# Fitting a minibinder to a TonB family protein

How can a small protein grip a surface that mixes charged, polar and oily groups? This site on a TonB family protein from an unclassified Mesorhizobium spans a helix, a strand and nearby loops, with arginines and serines lying among alanines, prolines and aromatic rings. A binder must cover nonpolar surface while compensating the polar groups it takes away from water.

Target sequence: MKASIASKGKAKAANGEAARSRYSGEIASKLAKANRLVSKSAQAKALNNATVSFVVLANGRVTDLELAKSSGSPELDQFALNLVRQQSPFPPIPPEIGISSWRFRAPIGPY

Starting binder, 90 residues: SEEERRRRRKEAERRADEFANRLFKRGREVREELKGIKDKGERRRIAEKAAKEAQKEYEELKKFMEEAGEEISIVFEQNPEEFILSVAEE

Co-folded model of the target and the binder:
Amino acid sequence: MKASIASKGKAKAANGEAARSRYSGEIASKLAKANRLVSKSAQAKALNNATVSFVVLANGRVTDLELAKSSGSPELDQFALNLVRQQSPFPPIPPEIGISSWRFRAPIGPY
Amino acid sequence: SEEERRRRRKEAERRADEFANRLFKRGREVREELKGIKDKGERRRIAEKAAKEAQKEYEELKKFMEEAGEEISIVFEQNPEEFILSVAEE
């Protein structure tokens, strides 16, 4: 009992912090890989990266997707929004993180 | 006041976005630097230098956010080192 509790407590704390790092890294990896597929035409008129803001729910679905900063290119801006939609659903938020939703902001574009 | 908190949050978001843009750019620079380097150990050493620099910038951003009383998640906020290191594994 006590040994089990102690192991669980130590593993639980480490799992929570590690799970946050793995999850955010996984989200970043998905977006970075998708971003490398941006067509040349979508990039051509951009003055800066688009910035998207979105909320990932516990089940991995996306809500509250918005364009936080325009790239200066309507084509890249639309691509950025569609990119996030195409990645949905993201992996579910691991329960050990202890949150039901998580807002992310990400740059999309060639800069 | 609520206005002051909104202003601080917008400034924190701006700085986080600037960091994320620099991080992405640094990743592309590392990818370019690694062209023609086949030895995995050397590729990792190069990426590790950039990763440590990115981590230092992130720690500074984190201090700013703590002073502003805001918590803002960006795609790379929790793991800028891992993002840069992943370039060496391509």

All structures here, and all verdicts on binding, are computed rather than measured. Each candidate makes one or two replacements in the reference, the best binder so far.

## The binder's loop and first helix

Q: Predict the effect of Gln78→Glu, in the binder's loop, on complex formation.

A: Complex formation is predicted to be disfavoured. Gln78 only grazes target Ser21 and Ser24, yet the glutamate candidate cannot be placed reliably on the target. The two side chains are nearly the same shape, which suggests that the negative charge is unwelcome here.

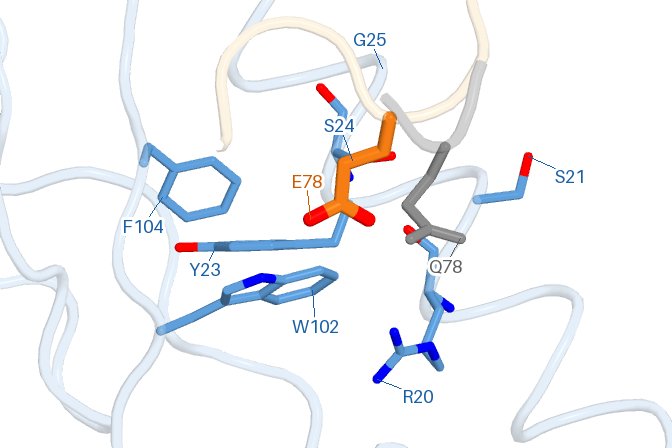
Gln78→Glu overlaid on the reference pose, with the old side chain gray, the new one orange, and target residues including Ser21 and Ser24 blue. Each close-up shows one of several predicted models, with close polar atoms joined by dashes; the description keeps to bonds found in a majority of the models.

Q: Would Glu13→Met, in the first helix, make binding weaker or stronger?

A: Weaker, the model predicts. Glu13 rests against target Arg105, and with methionine no dependable binding arrangement emerges. An acid probably suits this positive neighbour better than a neutral, oily chain does.

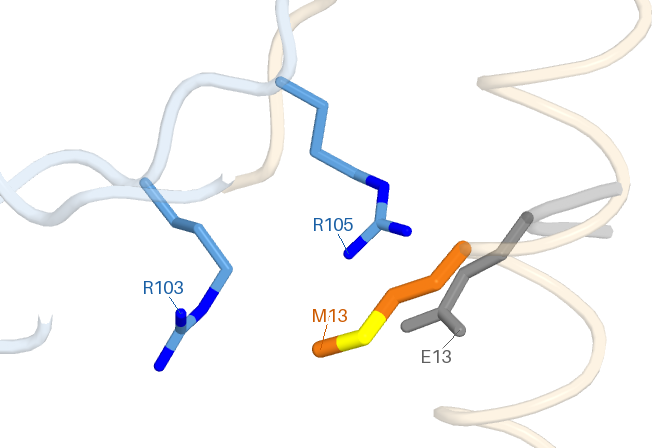
Glu13→Met beside target Arg103 and Arg105.

Q: Would Gln78→Trp be expected to raise or lower binding?

A: It is expected to raise it, and this candidate becomes the reference. Like glutamine, tryptophan only brushes target Ser21 and Ser24. Its large ring offers more surface to bury, but these contacts do not explain the gain.

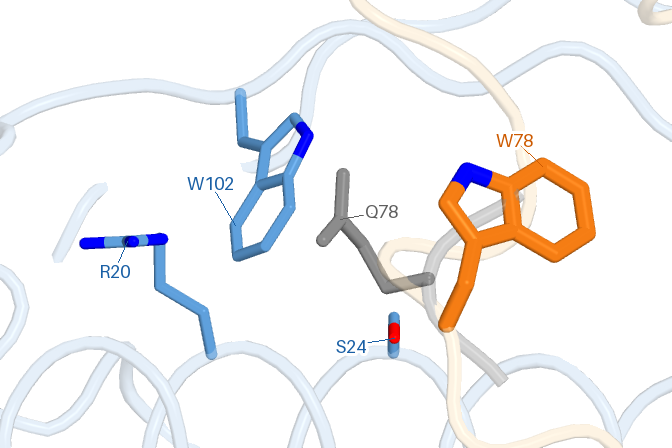
Gln78→Trp with target Arg20, Ser24 and Trp102.

Q: Does the loop replacement Phe76→Met reduce affinity?

A: No, predicted affinity is about steady, and the reference keeps Phe76. Phenylalanine lies against target Ala28, whereas methionine finds no lasting partner. The binder shifts, bringing its Glu13 against target Arg105, its Trp78 against target Ala28, and its Glu77 into a hydrogen bond with target Trp102. These gains may offset the loss.

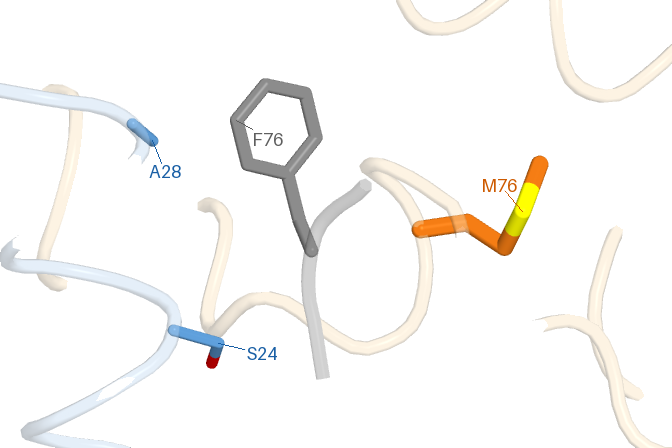
Phe76→Met near target Ser24 and Ala28.

Q: Would binding be better or worse after Glu13→Asp and Asp17→Gln, both in the first helix?

A: Far worse, by prediction. In the reference, Asp17 forms a salt bridge with target Arg105, which binder Glu13 touches lightly. The candidate has no reliable placement. Neutralising one acid and shortening the other plausibly leaves that arginine poorly paired, though their effects cannot be separated.

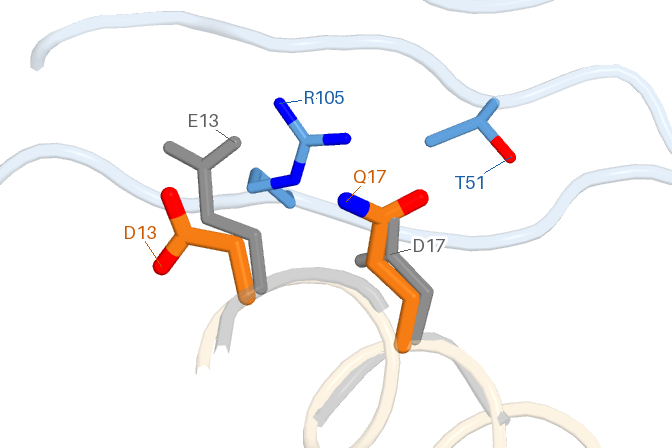
Glu13→Asp and Asp17→Gln overlaid on the reference pose, with target Thr51 and Arg105.

Q: Predict how Glu77→Leu, in the loop, affects complex formation.

A: Complex formation is predicted to be strongly disfavoured, and no convincing pose remains. Glu77 hydrogen-bonds to target Ser21 through its backbone, which leucine could also do. That contact therefore does not explain the loss; the loop may need a charged or polar side chain here.

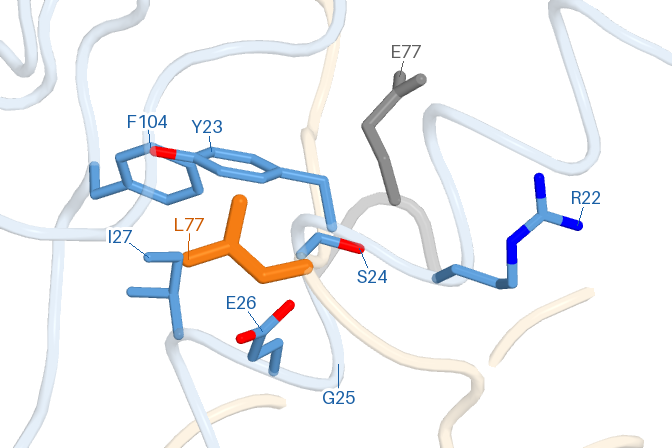
Glu77→Leu overlaid on the reference pose, near target Arg22, Ser24 and Phe104.

Q: Would a candidate with Val75→Glu in the loop bind more weakly than the reference, or more strongly?

A: More strongly, the model suggests, and Glu75 is carried forward. Valine contacts target Arg105 and Ala106, while glutamate lies along target Arg103, Phe104 and Arg105. As the binder shifts, its Phe76 meets target Arg105 and its Trp78 meets target Ala28 and Phe104. An acid may suit this arginine-rich strand even without a salt bridge, and the new tryptophan packing may also help.

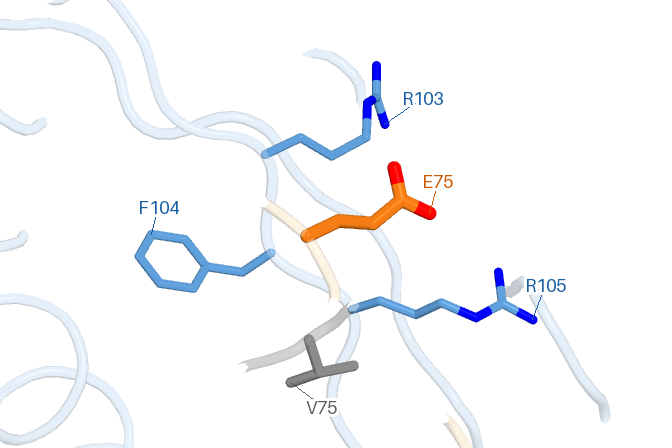
Val75→Glu with target Arg103, Phe104 and Arg105, the earlier binder overlaid on the new pose.

## Along the target's helix

Q: Should Arg31→Lys, in the binder's first helix, raise or lower binding?

A: It lowers predicted binding. Both side chains press against target Arg36 despite sharing its positive charge, and binder Glu75 loses contact with target Arg103. Arginine's flat end may pack against another arginine better than lysine can, but the local contacts show no difference.

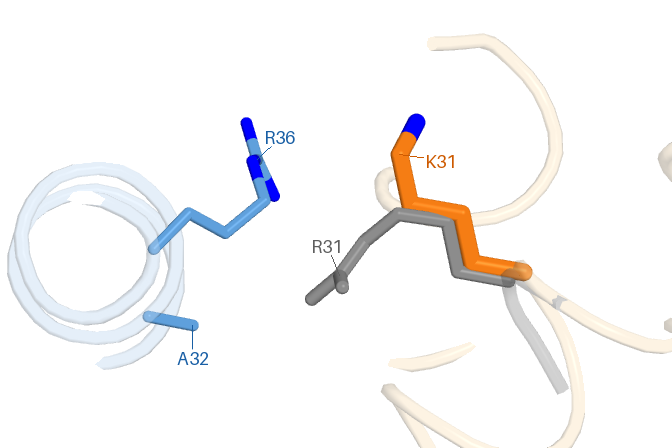
Arg31→Lys beside target Ala32 and Arg36.

Q: Does Glu82→Ser, in the binder's third helix, reduce affinity?

A: Yes, computed affinity decreases. Glu82 skims target Arg22 and Gly25, while serine makes no persistent contact. Binder Asn79 also loses its hydrogen bond to target Ser21. A long acid near an arginine may contribute more than so light a touch suggests.

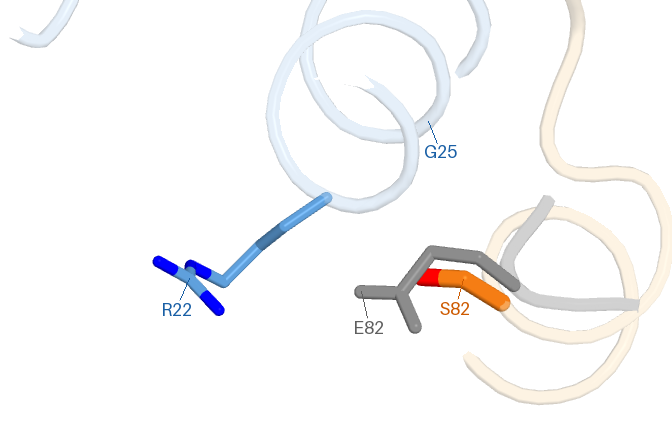
Glu82→Ser with target Arg22 and Gly25.

Q: Would the binder do better or worse with both Asp17→Phe and Arg31→Asp?

A: Much worse in the model, with no trustworthy pose. Aspartate at binder position 31 might seem a natural partner for target Arg36, but it is much shorter than arginine. Phenylalanine, meanwhile, cannot keep Asp17's salt bridge to target Arg105. Either replacement, or both, could be responsible.

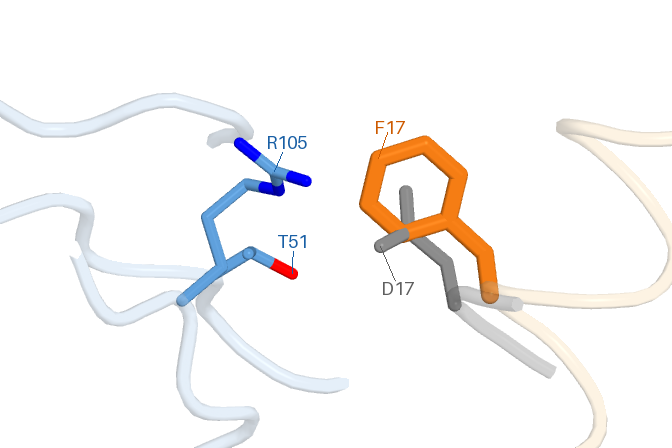
Asp17→Phe near target Thr51 and Arg105.

Q: Predict what Gly27→Gln, in the first helix, does to complex formation.

A: It is predicted to be greatly disfavoured. Glycine has no regular target partner, and glutamine just reaches target Ala32. The binder moves, losing the packing of its Trp78 on target Phe104 and the backbone hydrogen bond from its Asn79 to target Ser24. Added bulk here seems to disturb the fit elsewhere.

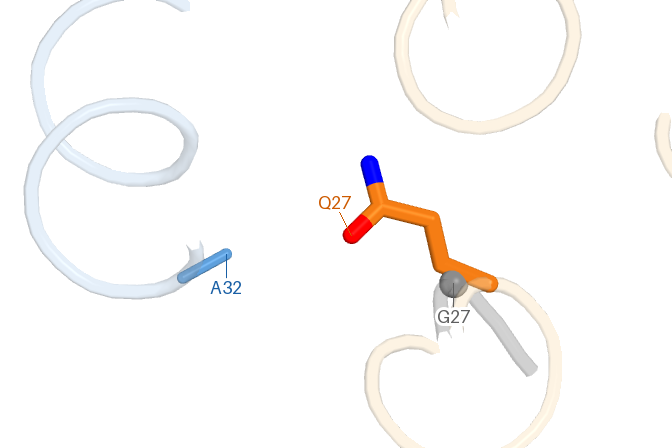
Gly27→Gln beside target Ala32.

Q: Would Ala68→Ser in the second helix, together with Asn79→Arg in the loop, weaken or strengthen binding?

A: Binding is predicted to strengthen, and both replacements enter the reference. Neither residue at binder position 68 contacts the target consistently. Arg79 gives up asparagine's hydrogen bond to target Ser21 but keeps the backbone bond to target Ser24. It also forms a salt bridge with target Glu17 and lies along target Arg20, Ser21 and Ser24.

Elsewhere, binder Glu13 gains a salt bridge to target Arg105, while binder Arg28 loses a hydrogen bond to target Gly109 and packing on target Pro110. Arg79's new interactions plausibly outweigh repulsion from target Arg20, although neither replacement is tested alone.

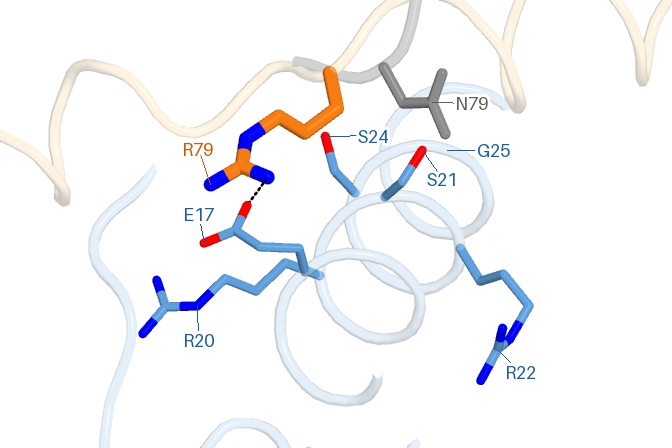
Asn79→Arg with target Glu17, Arg20, Ser21 and Ser24.

Q: Against this new reference, would Arg31→Lys be expected to raise or lower binding?

A: It is expected to lower it, this time sharply. Lysine still contacts target Arg36, and the like charges are no longer close. Binder Phe24 gains contact with target Ala32, but binder Glu13 loses its bridge to target Arg105. Binder Trp78 also loses its packing on target Leu31 and its hydrogen bond to the target's Arg105 backbone. Arg31 may thus help position the wider interface.

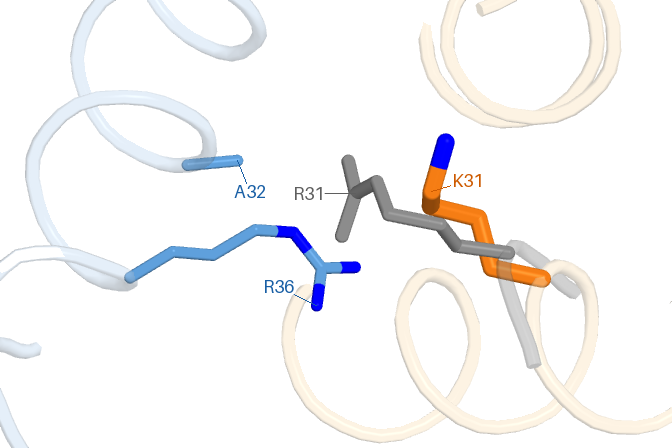
Arg31→Lys with target Ala32 and Arg36.

## Across the target's helix and strand

Q: Does combining Arg31→Lys with Phe76→Met reduce affinity?

A: Yes, modelled affinity falls steeply. Phe76 has no stable contact in this reference, and methionine gains target Ile27, Ala28 and Phe104, but Lys31 parts from target Arg36. The binder shifts and makes some other new contacts, while its Glu13 loses the bridge to target Arg105, its Phe24 leaves target Ala28 and its Trp78 leaves target Ile27. More contacts at one position need not improve the whole.

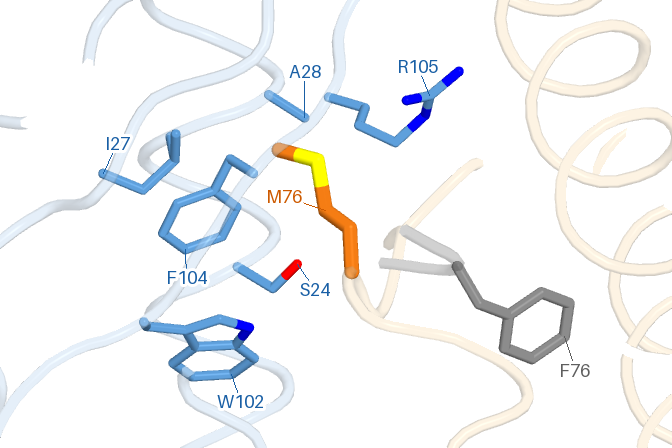
Phe76→Met near target Ile27, Ala28 and Phe104, the earlier binder overlaid on the new pose.

Q: Would binding be better or worse after the loop replacements Glu75→Thr and Arg79→Asn?

A: Far worse, as computed. Threonine loses Glu75's faint contacts with target Arg103 and Arg105. Asparagine still meets target Ser21 and Ser24 but lacks the salt bridge to target Glu17. Binder Glu13 also leaves target Arg105, though binder Phe24 gains target Ala32. Lost charge pairing is a likely cause, but neither replacement can be singled out.

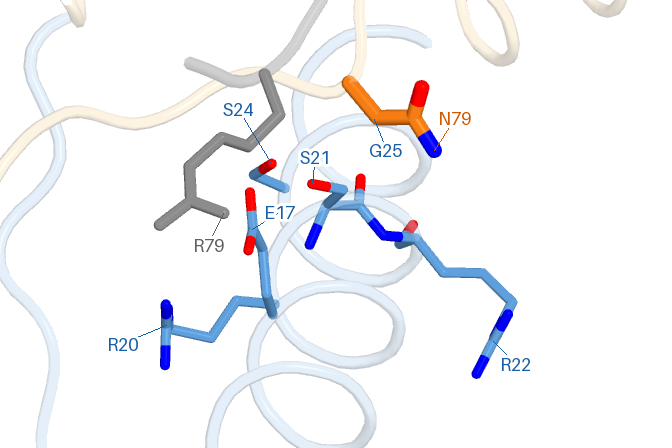
Arg79→Asn with target Glu17, Arg20, Ser21 and Ser24.

Q: Predict the outcome of Ser73→Lys, in the loop, for complex formation.

A: Complex formation is predicted to be heavily disfavoured. Serine has no sustained target contact, and the lysine candidate's placement is uncertain, so contacts offer no explanation. Repulsion from target arginines or an altered loop shape is possible.

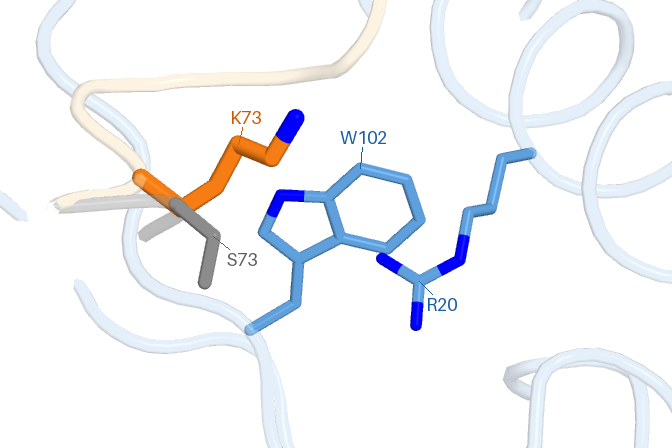
Ser73→Lys overlaid on the reference pose, with target Arg20 and Trp102.

Q: Would Glu82→Ser make the present reference bind more weakly or more strongly?

A: Much more weakly, the model predicts. Glu82 now rests on target Ser21 and Arg22. With serine the binder adopts a different pose, in which this residue merely grazes target Ala32. The glutamate may help hold the third helix in register.

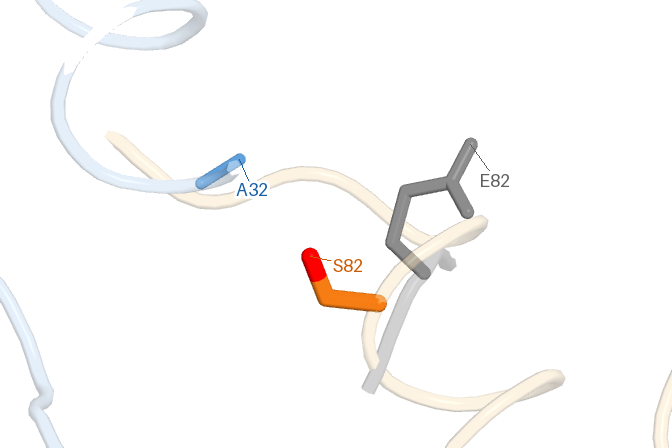
Glu82→Ser near target Ala32, the earlier binder overlaid on the new pose.

## The whole interface

The best design carries Ala68→Ser, Val75→Glu, Gln78→Trp and Asn79→Arg. It is predicted to bind far better than the starting binder, with a confidently modelled interface.

Its sequence: SEEERRRRRKEAERRADEFANRLFKRGREVREELKGIKDKGERRRIAEKAAKEAQKEYEELKKFMEESGEEISIEFEWRPEEFILSVAEE

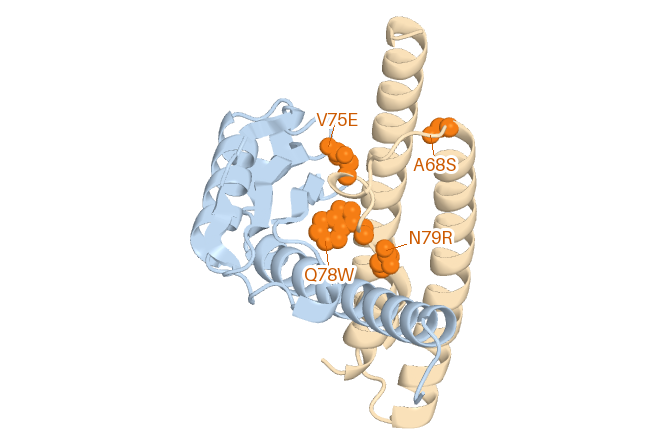
The final complex, with the target pale blue, the binder pale orange and side chains that differ from the start as orange spheres.

The predictions favour an aromatic centre bordered by charge pairs. Binder Trp78 spans the target's helix (Ile27, Ala28, Leu31) and strand (Phe104, Arg105, Ala106). Binder Ala20, Phe24 and Phe83 extend the nonpolar cover over target Pro107, Ala28 and Ala32, though no candidate tests them.

Around that centre, the models favour acids at binder positions 13 and 17 for target Arg105, and glutamates at 75 near the strand, 77 for target Arg20 and 82 beside target Arg22. Binder Arg79, introduced with Ser68, reaches target Glu17. Untested polar links join binder Asn21 to target Asn49, binder Arg28 to the target's terminal backbone, and binder Glu90 to target Arg36.

The predictions argue against removing the tested acids, or giving the binder glutamate at 78, lysine at 73 or a bulky side chain at 27. They also prefer arginine to lysine at binder position 31, beside a target arginine, so even a conservative replacement should be judged by its effect on the whole interface.